# Designing a minibinder for a Colletotrichum acetyltransferase

The target is an acetyltransferase from the fungus Colletotrichum, or possibly one domain of it. Its binding site combines an exposed β-strand with neighbouring helices and loops.

Target sequence: MPTSSALILKPATLEDVPALTEVWFAAFAHDPEISRLWPDTPRVRAWWDDANRGDILGKPFQRFVKVVDPGAADARGRPRIAAWAKWDTSMPAERGRRYPSWCEDMPAEVCDAFIGKEEKERGRVMGDEAHYCELPLHPVRVAC

Starting minibinder, 63 residues: MRYYWLELAIQERDGDAAGLRAVVTDDDGELTISNVGISNPELSESVEELFEIARRSHPEIVR

Predicted structure:
Amino acid sequence: MPTSSALILKPATLEDVPALTEVWFAAFAHDPEISRLWPDTPRVRAWWDDANRGDILGKPFQRFVKVVDPGAADARGRPRIAAWAKWDTSMPAERGRRYPSWCEDMPAEVCDAFIGKEEKERGRVMGDEAHYCELPLHPVRVAC
Amino acid sequence: MRYYWLELAIQERDGDAAGLRAVVTDDDGELTISNVGISNPELSESVEELFEIARRSHPEIVR
Repeated sequence: MPTSSALILKPATLEDVPALTEVWFAAFAHDPEISRLWPDTPRVRAWWDDANRGDILGKPFQRFVKVVDPGAADARGRPRIAAWAKWDTSMPAERGRRYPSWCEDMPAEVCDAFIGKEEKERGRVMGDEAHYCELPLHPVRVAC
Repeated sequence: MRYYWLELAIQERDGDAAGLRAVVTDDDGELTISNVGISNPELSESVEELFEIARRSHPEIVR
């Protein structure tokens, strides 16, 4: 029986998207804040599929990778995806909107606030707001 | 020094699963994780193992 050392890192593709969504919901089902923002409904699953497809096809600064377990199969008979990751190297100016418009099942105002908080903290850690400009953040900051 | 946004989801064979949303700092191959939006689930060892696999493959090779 294979161990974790038998796992294989590969690029993720469009064919993987439904499996990526399945793993994502499994990973976050017990987080009450995330589950409120992305409830597990058919509409939100379809939204995630579309978001990840759009990122794979249209965002070259995002790299999707999967870790495959060849010793096990998923529900569709494909090799089990033990993990997947989205890596993003973009600066704020180049990445645009991180997610497509929320679907009907998502609480739009709360989702906007959550993502806004994440983007602010992301910018703070990367040093892109305080280090380059001592002024408060606003649209002109991008031109500093 | 380089920075990445990381969204990571894992699921073990038994169905147990975890996720991470974080900023990763890459200082000459030394990676540091700063969790910015989501507390880690209880599978920290599995997250570390899969992160190590990704570290060995270096994300920029895919680019």

The binder's first strand pairs, backbone to backbone, with target residues A82 to D88, while its other strands and its helix meet the surrounding surface. All structures and outcomes here are computed predictions, untested by experiment. Each mutant is compared with the parent sequence, meaning the best design so far, and substitutions always refer to the binder.

## A9R

A9, in the first strand, touches target V23 and forms a backbone hydrogen bond with target W84. What does arginine do here?

The mutant ranks far worse, and the prediction cannot place it reliably. A long, charged side chain probably does not fit beside the paired strands.

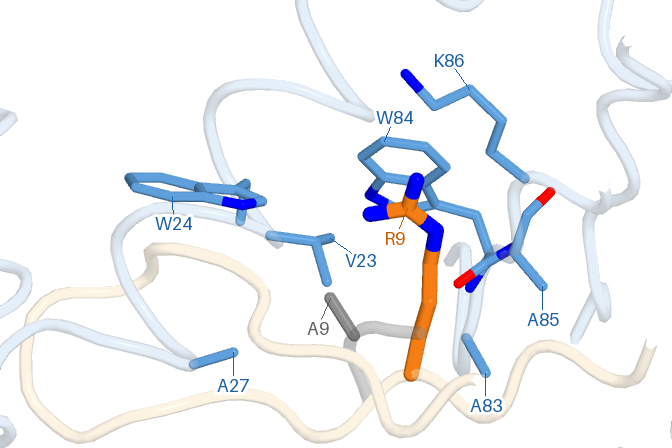
A9R is overlaid on the parent's pose near target V23 and W84, with the old side chain gray, the new one orange and target residues blue. Throughout, dashed lines are the polar contacts of just the one model drawn; the description keeps to bonds found in a majority of the models.

## G19E and G37K

Binder G19, in the second strand, grazes target A27 and F28, while G37, in the third, skims target F114 and E118. What if both become charged?

The pair comes out far behind in the prediction, with no dependable binding arrangement. Either substitution may force bulk and charge against nonpolar surface.

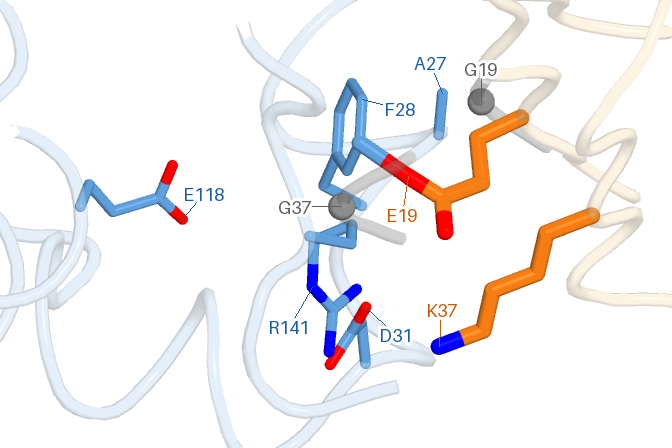
G19E and G37K are shown with target A27, F28, D31 and E118.

## I10F and E49K

First-strand I10 rests on target A83, and E49, in the binder's helix, has no lasting contact. How do phenylalanine and lysine compare?

The ranking hardly moves, so the parent sequence stays. F10 still meets target A83, suggesting that this position has room for other nonpolar shapes.

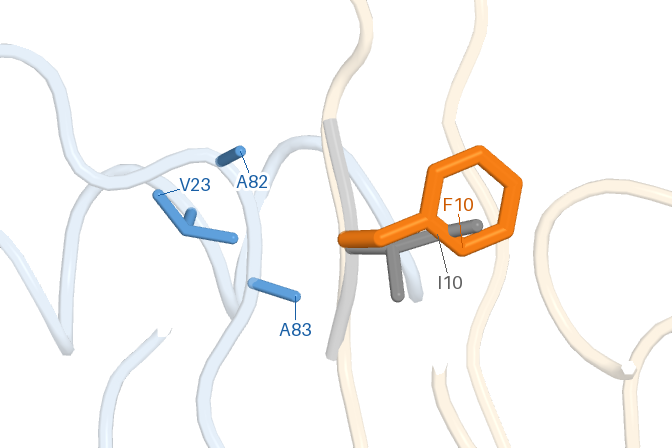
I10F appears beside target V23, A82 and A83.

## A54L

In the binder's helix, A54 lies against target W87. Does a larger nonpolar side chain change anything?

Predicted binding is about the same, and alanine stays. L54 meets target V67 and A83 instead, while binder L50 and I53 gain contacts nearby. One patch of packing may simply replace another.

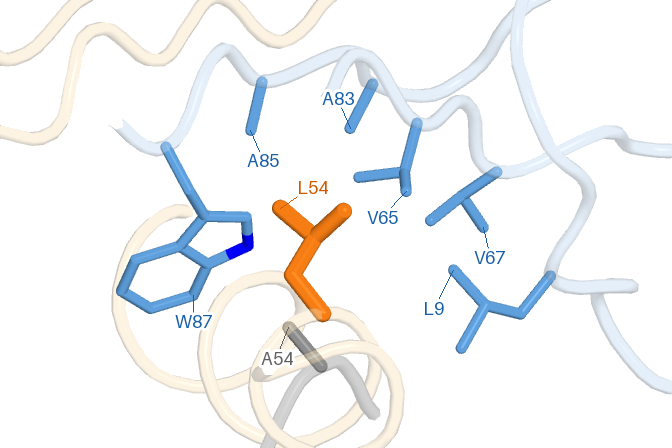
A54L is drawn among target V67, A83 and W87.

## A9E

Binder A9 sits against target V23, its backbone paired with target W84. How does a negative charge fare there?

The modelled interaction gets much weaker, and no reliable pose emerges. Since arginine behaves similarly, the likely problem is size or charge burial, whatever the sign.

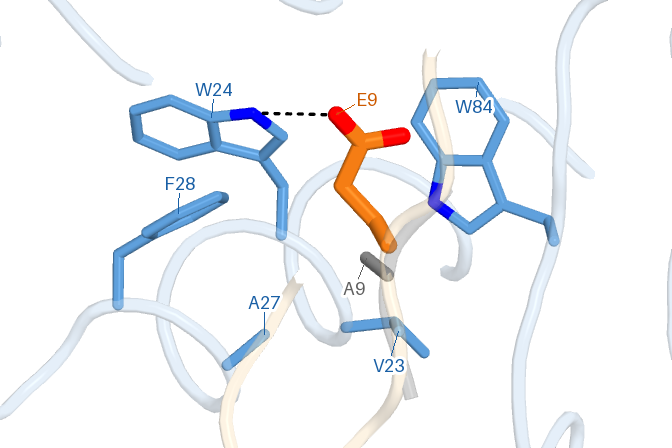
A9E is shown with target V23, W24, F28 and W84.

## Y3L

Y3, early in the binder's first strand, leans on target M126. What happens when leucine replaces the ring?

The mutant finishes about level and is not kept. L3 contacts target V125 and M126, so an aliphatic side chain seems sufficient for this nonpolar patch.

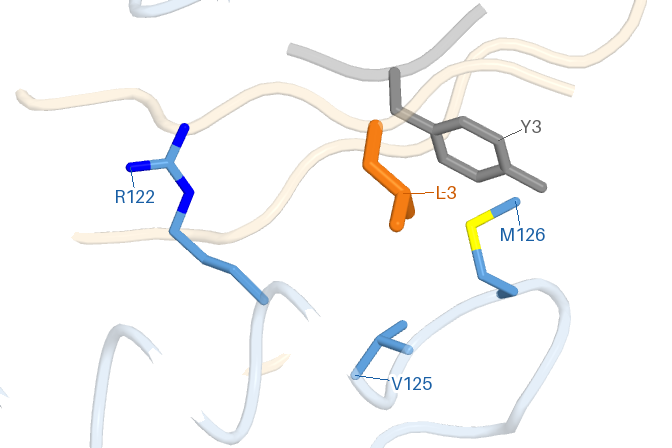
Y3L appears near target R122, V125 and M126.

## W5F

First-strand W5 makes a backbone hydrogen bond to target D88 and nestles among target D88, R98, E118 and R122. How does a smaller ring perform?

The prediction is essentially unchanged, and tryptophan stays. F5 stops packing against D88 but retains the backbone bond and its other partners, so one ring apparently does most of the work.

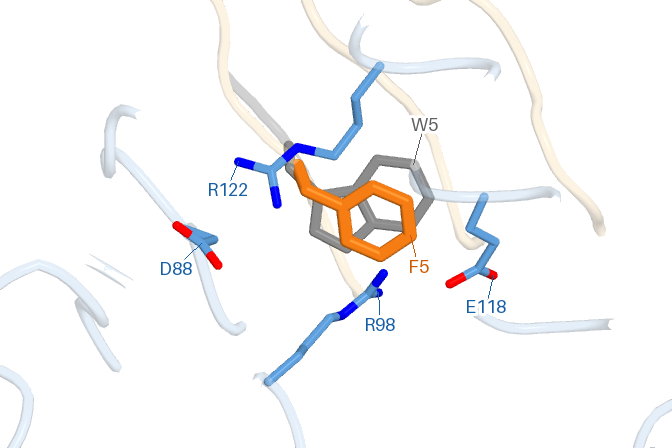
W5F is drawn with target D88, R98, E118 and R122.

## Y3R and R63Q

Binder Y3 contacts target M126, and the binder's terminal R63 brushes the target's own R63. What follows from arginine at position 3 and glutamine at the end?

The pair ranks about the same and is set aside. R3 lies against target V125 and M126, probably using its hydrocarbon stem, while Q63 finds no stable partner.

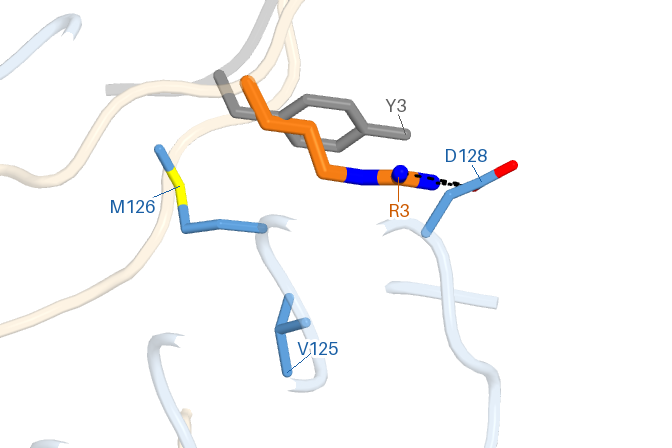
Y3R is shown beside target V125, M126 and D128.

## G37V and E60M

Third-strand G37 scarcely reaches target F114 and E118, and E60, in the binder's helix, has no consistent contact. What do two nonpolar replacements do?

They are predicted to boost binding, and both enter the parent sequence. V37 settles against target I34 and F114, and binder S39 gains contacts with target A27 and F28. M60 has no steady partner in this model, so valine filling a nonpolar gap is the likelier cause, although neither substitution is tested alone.

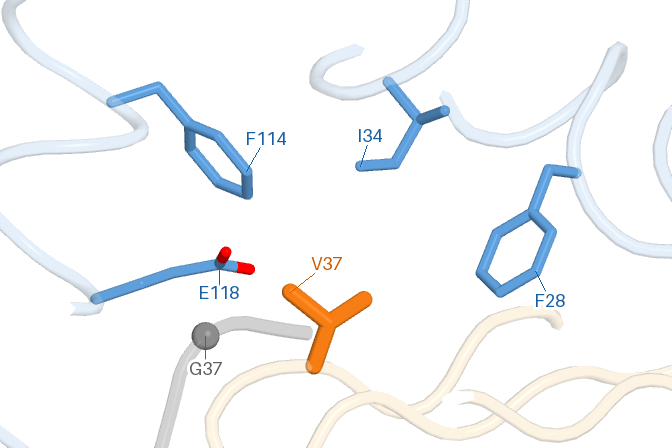
G37V appears among target F28, I34, F114 and E118.

## Y3M and A9T

In the parent sequence, Y3 touches target V125 and M126, and A9 still meets target V23 and W84. How do methionine and threonine fare?

This mutant comes out behind in the prediction. M3 touches only M126, while T9 keeps its backbone bond and also presses on W84. Binder R21 loses contact with target F28. Because position 3 tolerates other side chains, crowding by the branched threonine is the more plausible explanation.

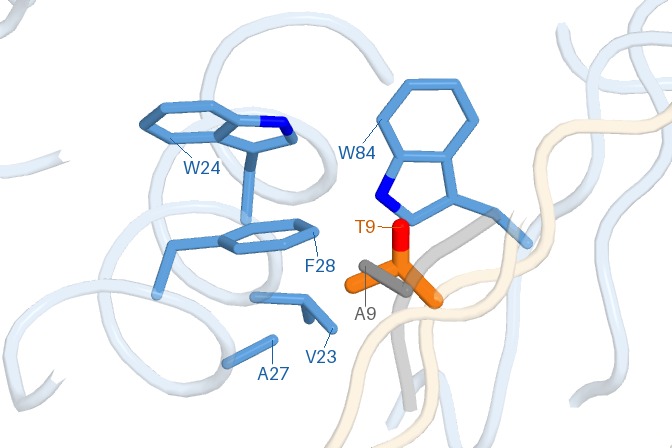
A9T is drawn with target V23, F28 and W84.

## T25N and I53W

Second-strand T25 lightly touches target V125, and I53, in the binder's helix, rests on target V67 and A83. What is the effect of asparagine and tryptophan?

Together they are predicted to diminish binding. N25 has no lasting contact, W53 trades target A83 for L7, and binder S57 leaves target L9. The bulky ring may unseat the helix, but the two effects cannot be separated.

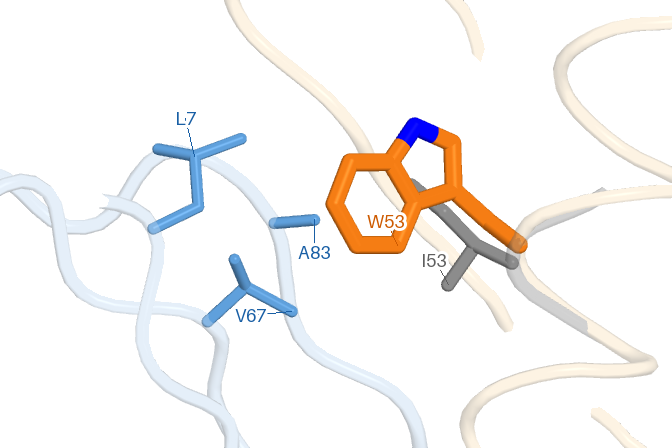
I53W is shown near target L7, V67 and A83.

## E12D and P59E

First-strand E12 grazes target R80, while P59, in the binder's helix, has no steady contact at this stage. What if they become aspartate and glutamate?

The modelled interaction gets stronger, and both substitutions are carried forward. D12 still only grazes R80, and E59 has no stable partner. However, binder R56 now meets target L9, and binder S57 and H58 meet target W87. Removing proline may let the helix settle differently, though D12 could also contribute.

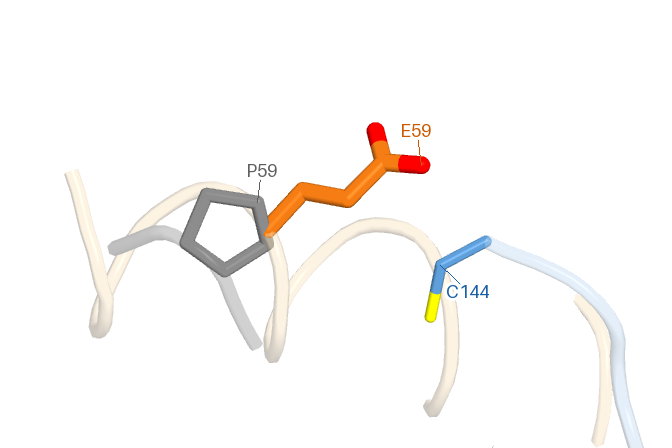
P59E appears with target C144.

## W5F and E30R

Binder W5 pairs with target D88 and lies against target R98, E118 and R122. Third-strand E30 just reaches target R141. How does the smaller ring fare alongside a charge reversal?

The result is roughly a tie, and neither substitution is kept. F5 preserves those contacts and R30 makes no steady ones, again suggesting that either ring serves at position 5.

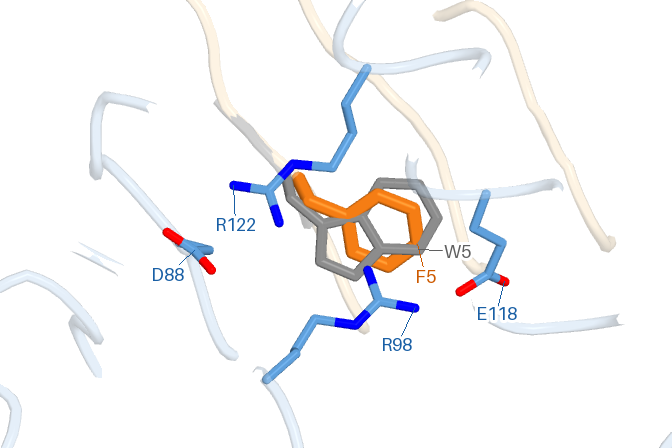
W5F is shown among target D88, R98, E118 and R122.

## I10L

Binder I10 sits on target A83. Does moving its side-chain branch point matter?

Leucine comes out ahead in the prediction and joins the parent sequence. L10 still touches A83, while binder E7 gains a salt bridge with target R98, and binder R13 and I53 lose some packing. Leucine may subtly adjust how the strand sits, but its own contacts do not explain the gain.

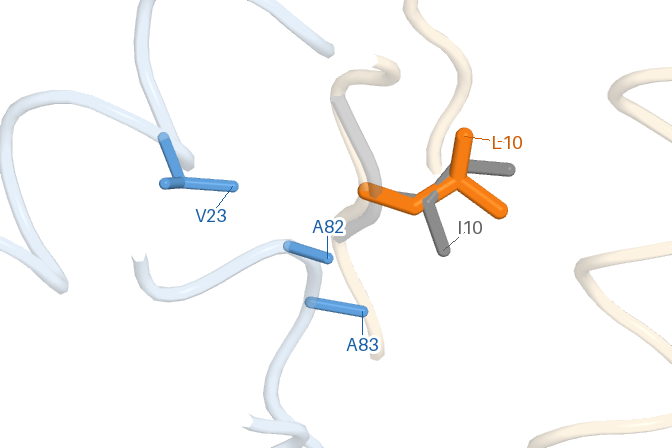
I10L is drawn beside target V23, A82 and A83.

## E49N

E49, in the binder's helix, now brushes target L7. What does removing its charge do?

Predicted binding holds about steady, so glutamate stays. N49 has no persistent contact, as might be expected of a peripheral position.

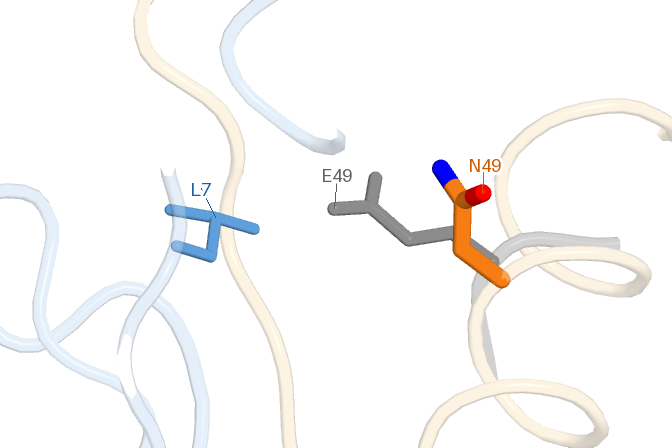
E49N appears near target L7.

## L6K and I53T

First-strand L6 lies against target W87, and I53, in the binder's helix, now only skims target V67 and A83. How do more polar residues compare?

The mutant ranks far worse. K6 still meets W87 and T53 meets V67, but binder E7 loses its salt bridge to target R98 and hydrogen bond to target Y99. Burying lysine's charge may be costly, and threonine may add to the penalty.

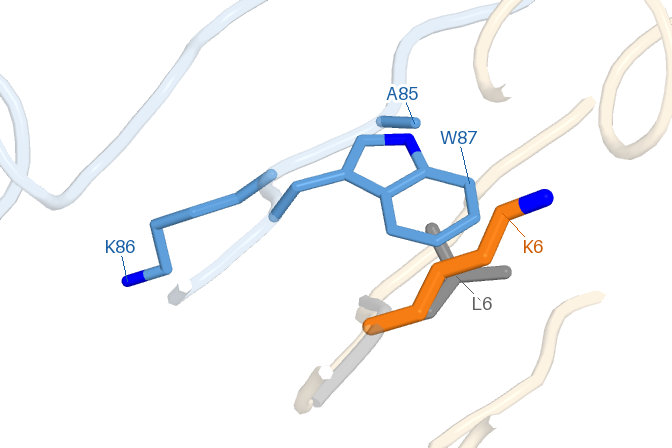
L6K is shown with target A85, K86 and W87.

## L6P and A54E

Binder L6 rests on target W87, which binder A54 now touches only lightly. What happens with proline in the strand and glutamate in the helix?

The pair is predicted to diminish binding sharply. Both new residues contact W87, with E54 adding a hydrogen bond, but the binder shifts and its E7 loses salt bridges to target K86 and R98. Proline probably distorts the pairing strand, although glutamate may share responsibility.

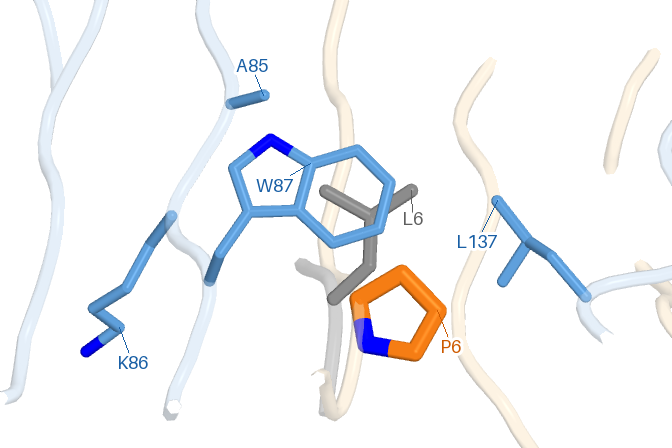
L6P is drawn near target A85, K86, W87 and L137.

## D12H and L20F

Binder D12 grazes target R80, and second-strand L20 grazes target F28. What do ring-bearing side chains bring?

The modelled interaction gets weaker, leaving the parent sequence in place. Both contacts remain marginal, while binder E7 loses its salt bridges to target K86 and R98. The effect may be indirect, and it cannot be assigned to either substitution.

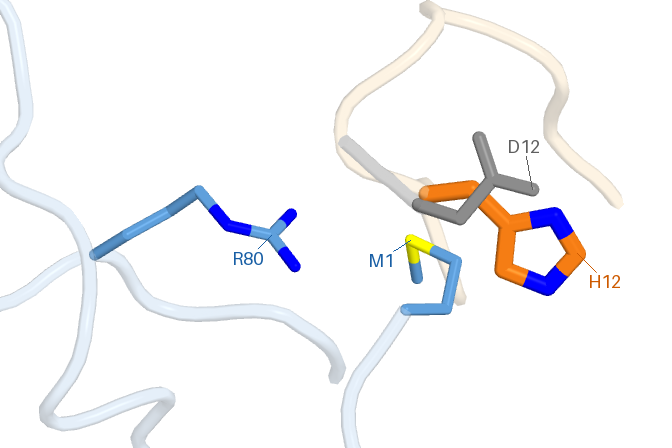
D12H appears with target M1 and R80.

## What this target wants from a binder

The best design carries I10L, E12D, G37V, P59E and E60M. It ranks far better than the start, and its interface is predicted with confidence.

Final sequence: MRYYWLELALQDRDGDAAGLRAVVTDDDGELTISNVVISNPELSESVEELFEIARRSHEMIVR

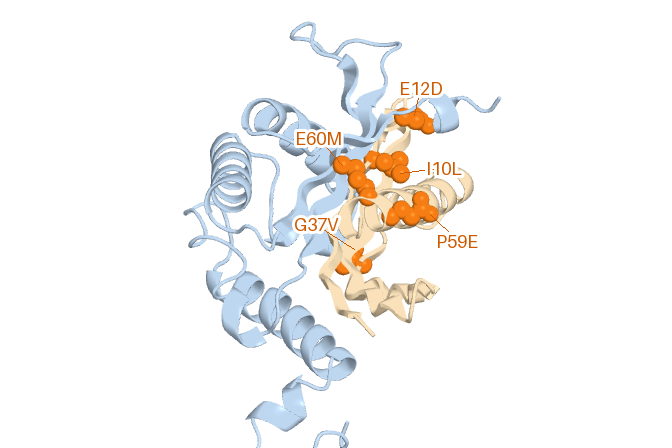
The final complex shows the target in pale blue and the binder in pale orange, with substituted side chains as orange spheres.

The predictions favor a regular first strand, with binder positions 5, 7, 9 and 11 paired to the backbone of target D88, K86, W84 and A82. Position 9 does best as alanine, position 5 accepts tryptophan or phenylalanine, and leucine suits positions 6 and 10. Binder E7 offers a negative charge to target K86 and R98, though it is never substituted and its contacts also vary in mutants that rank level.

Beyond that strand, the favored design places V37 against target I34 and F114. The end of its helix, now without proline, covers target L9, V65 and W87, and in the final model binder M60 reaches target L9, K10, P11 and V65. Binder positions 3 and 49 appear tolerant.

The predictions argue most directly against large, charged residues at position 9. Paired substitutions also caution against charge at positions 19 and 37, lysine or proline at 6, and tryptophan or threonine at 53.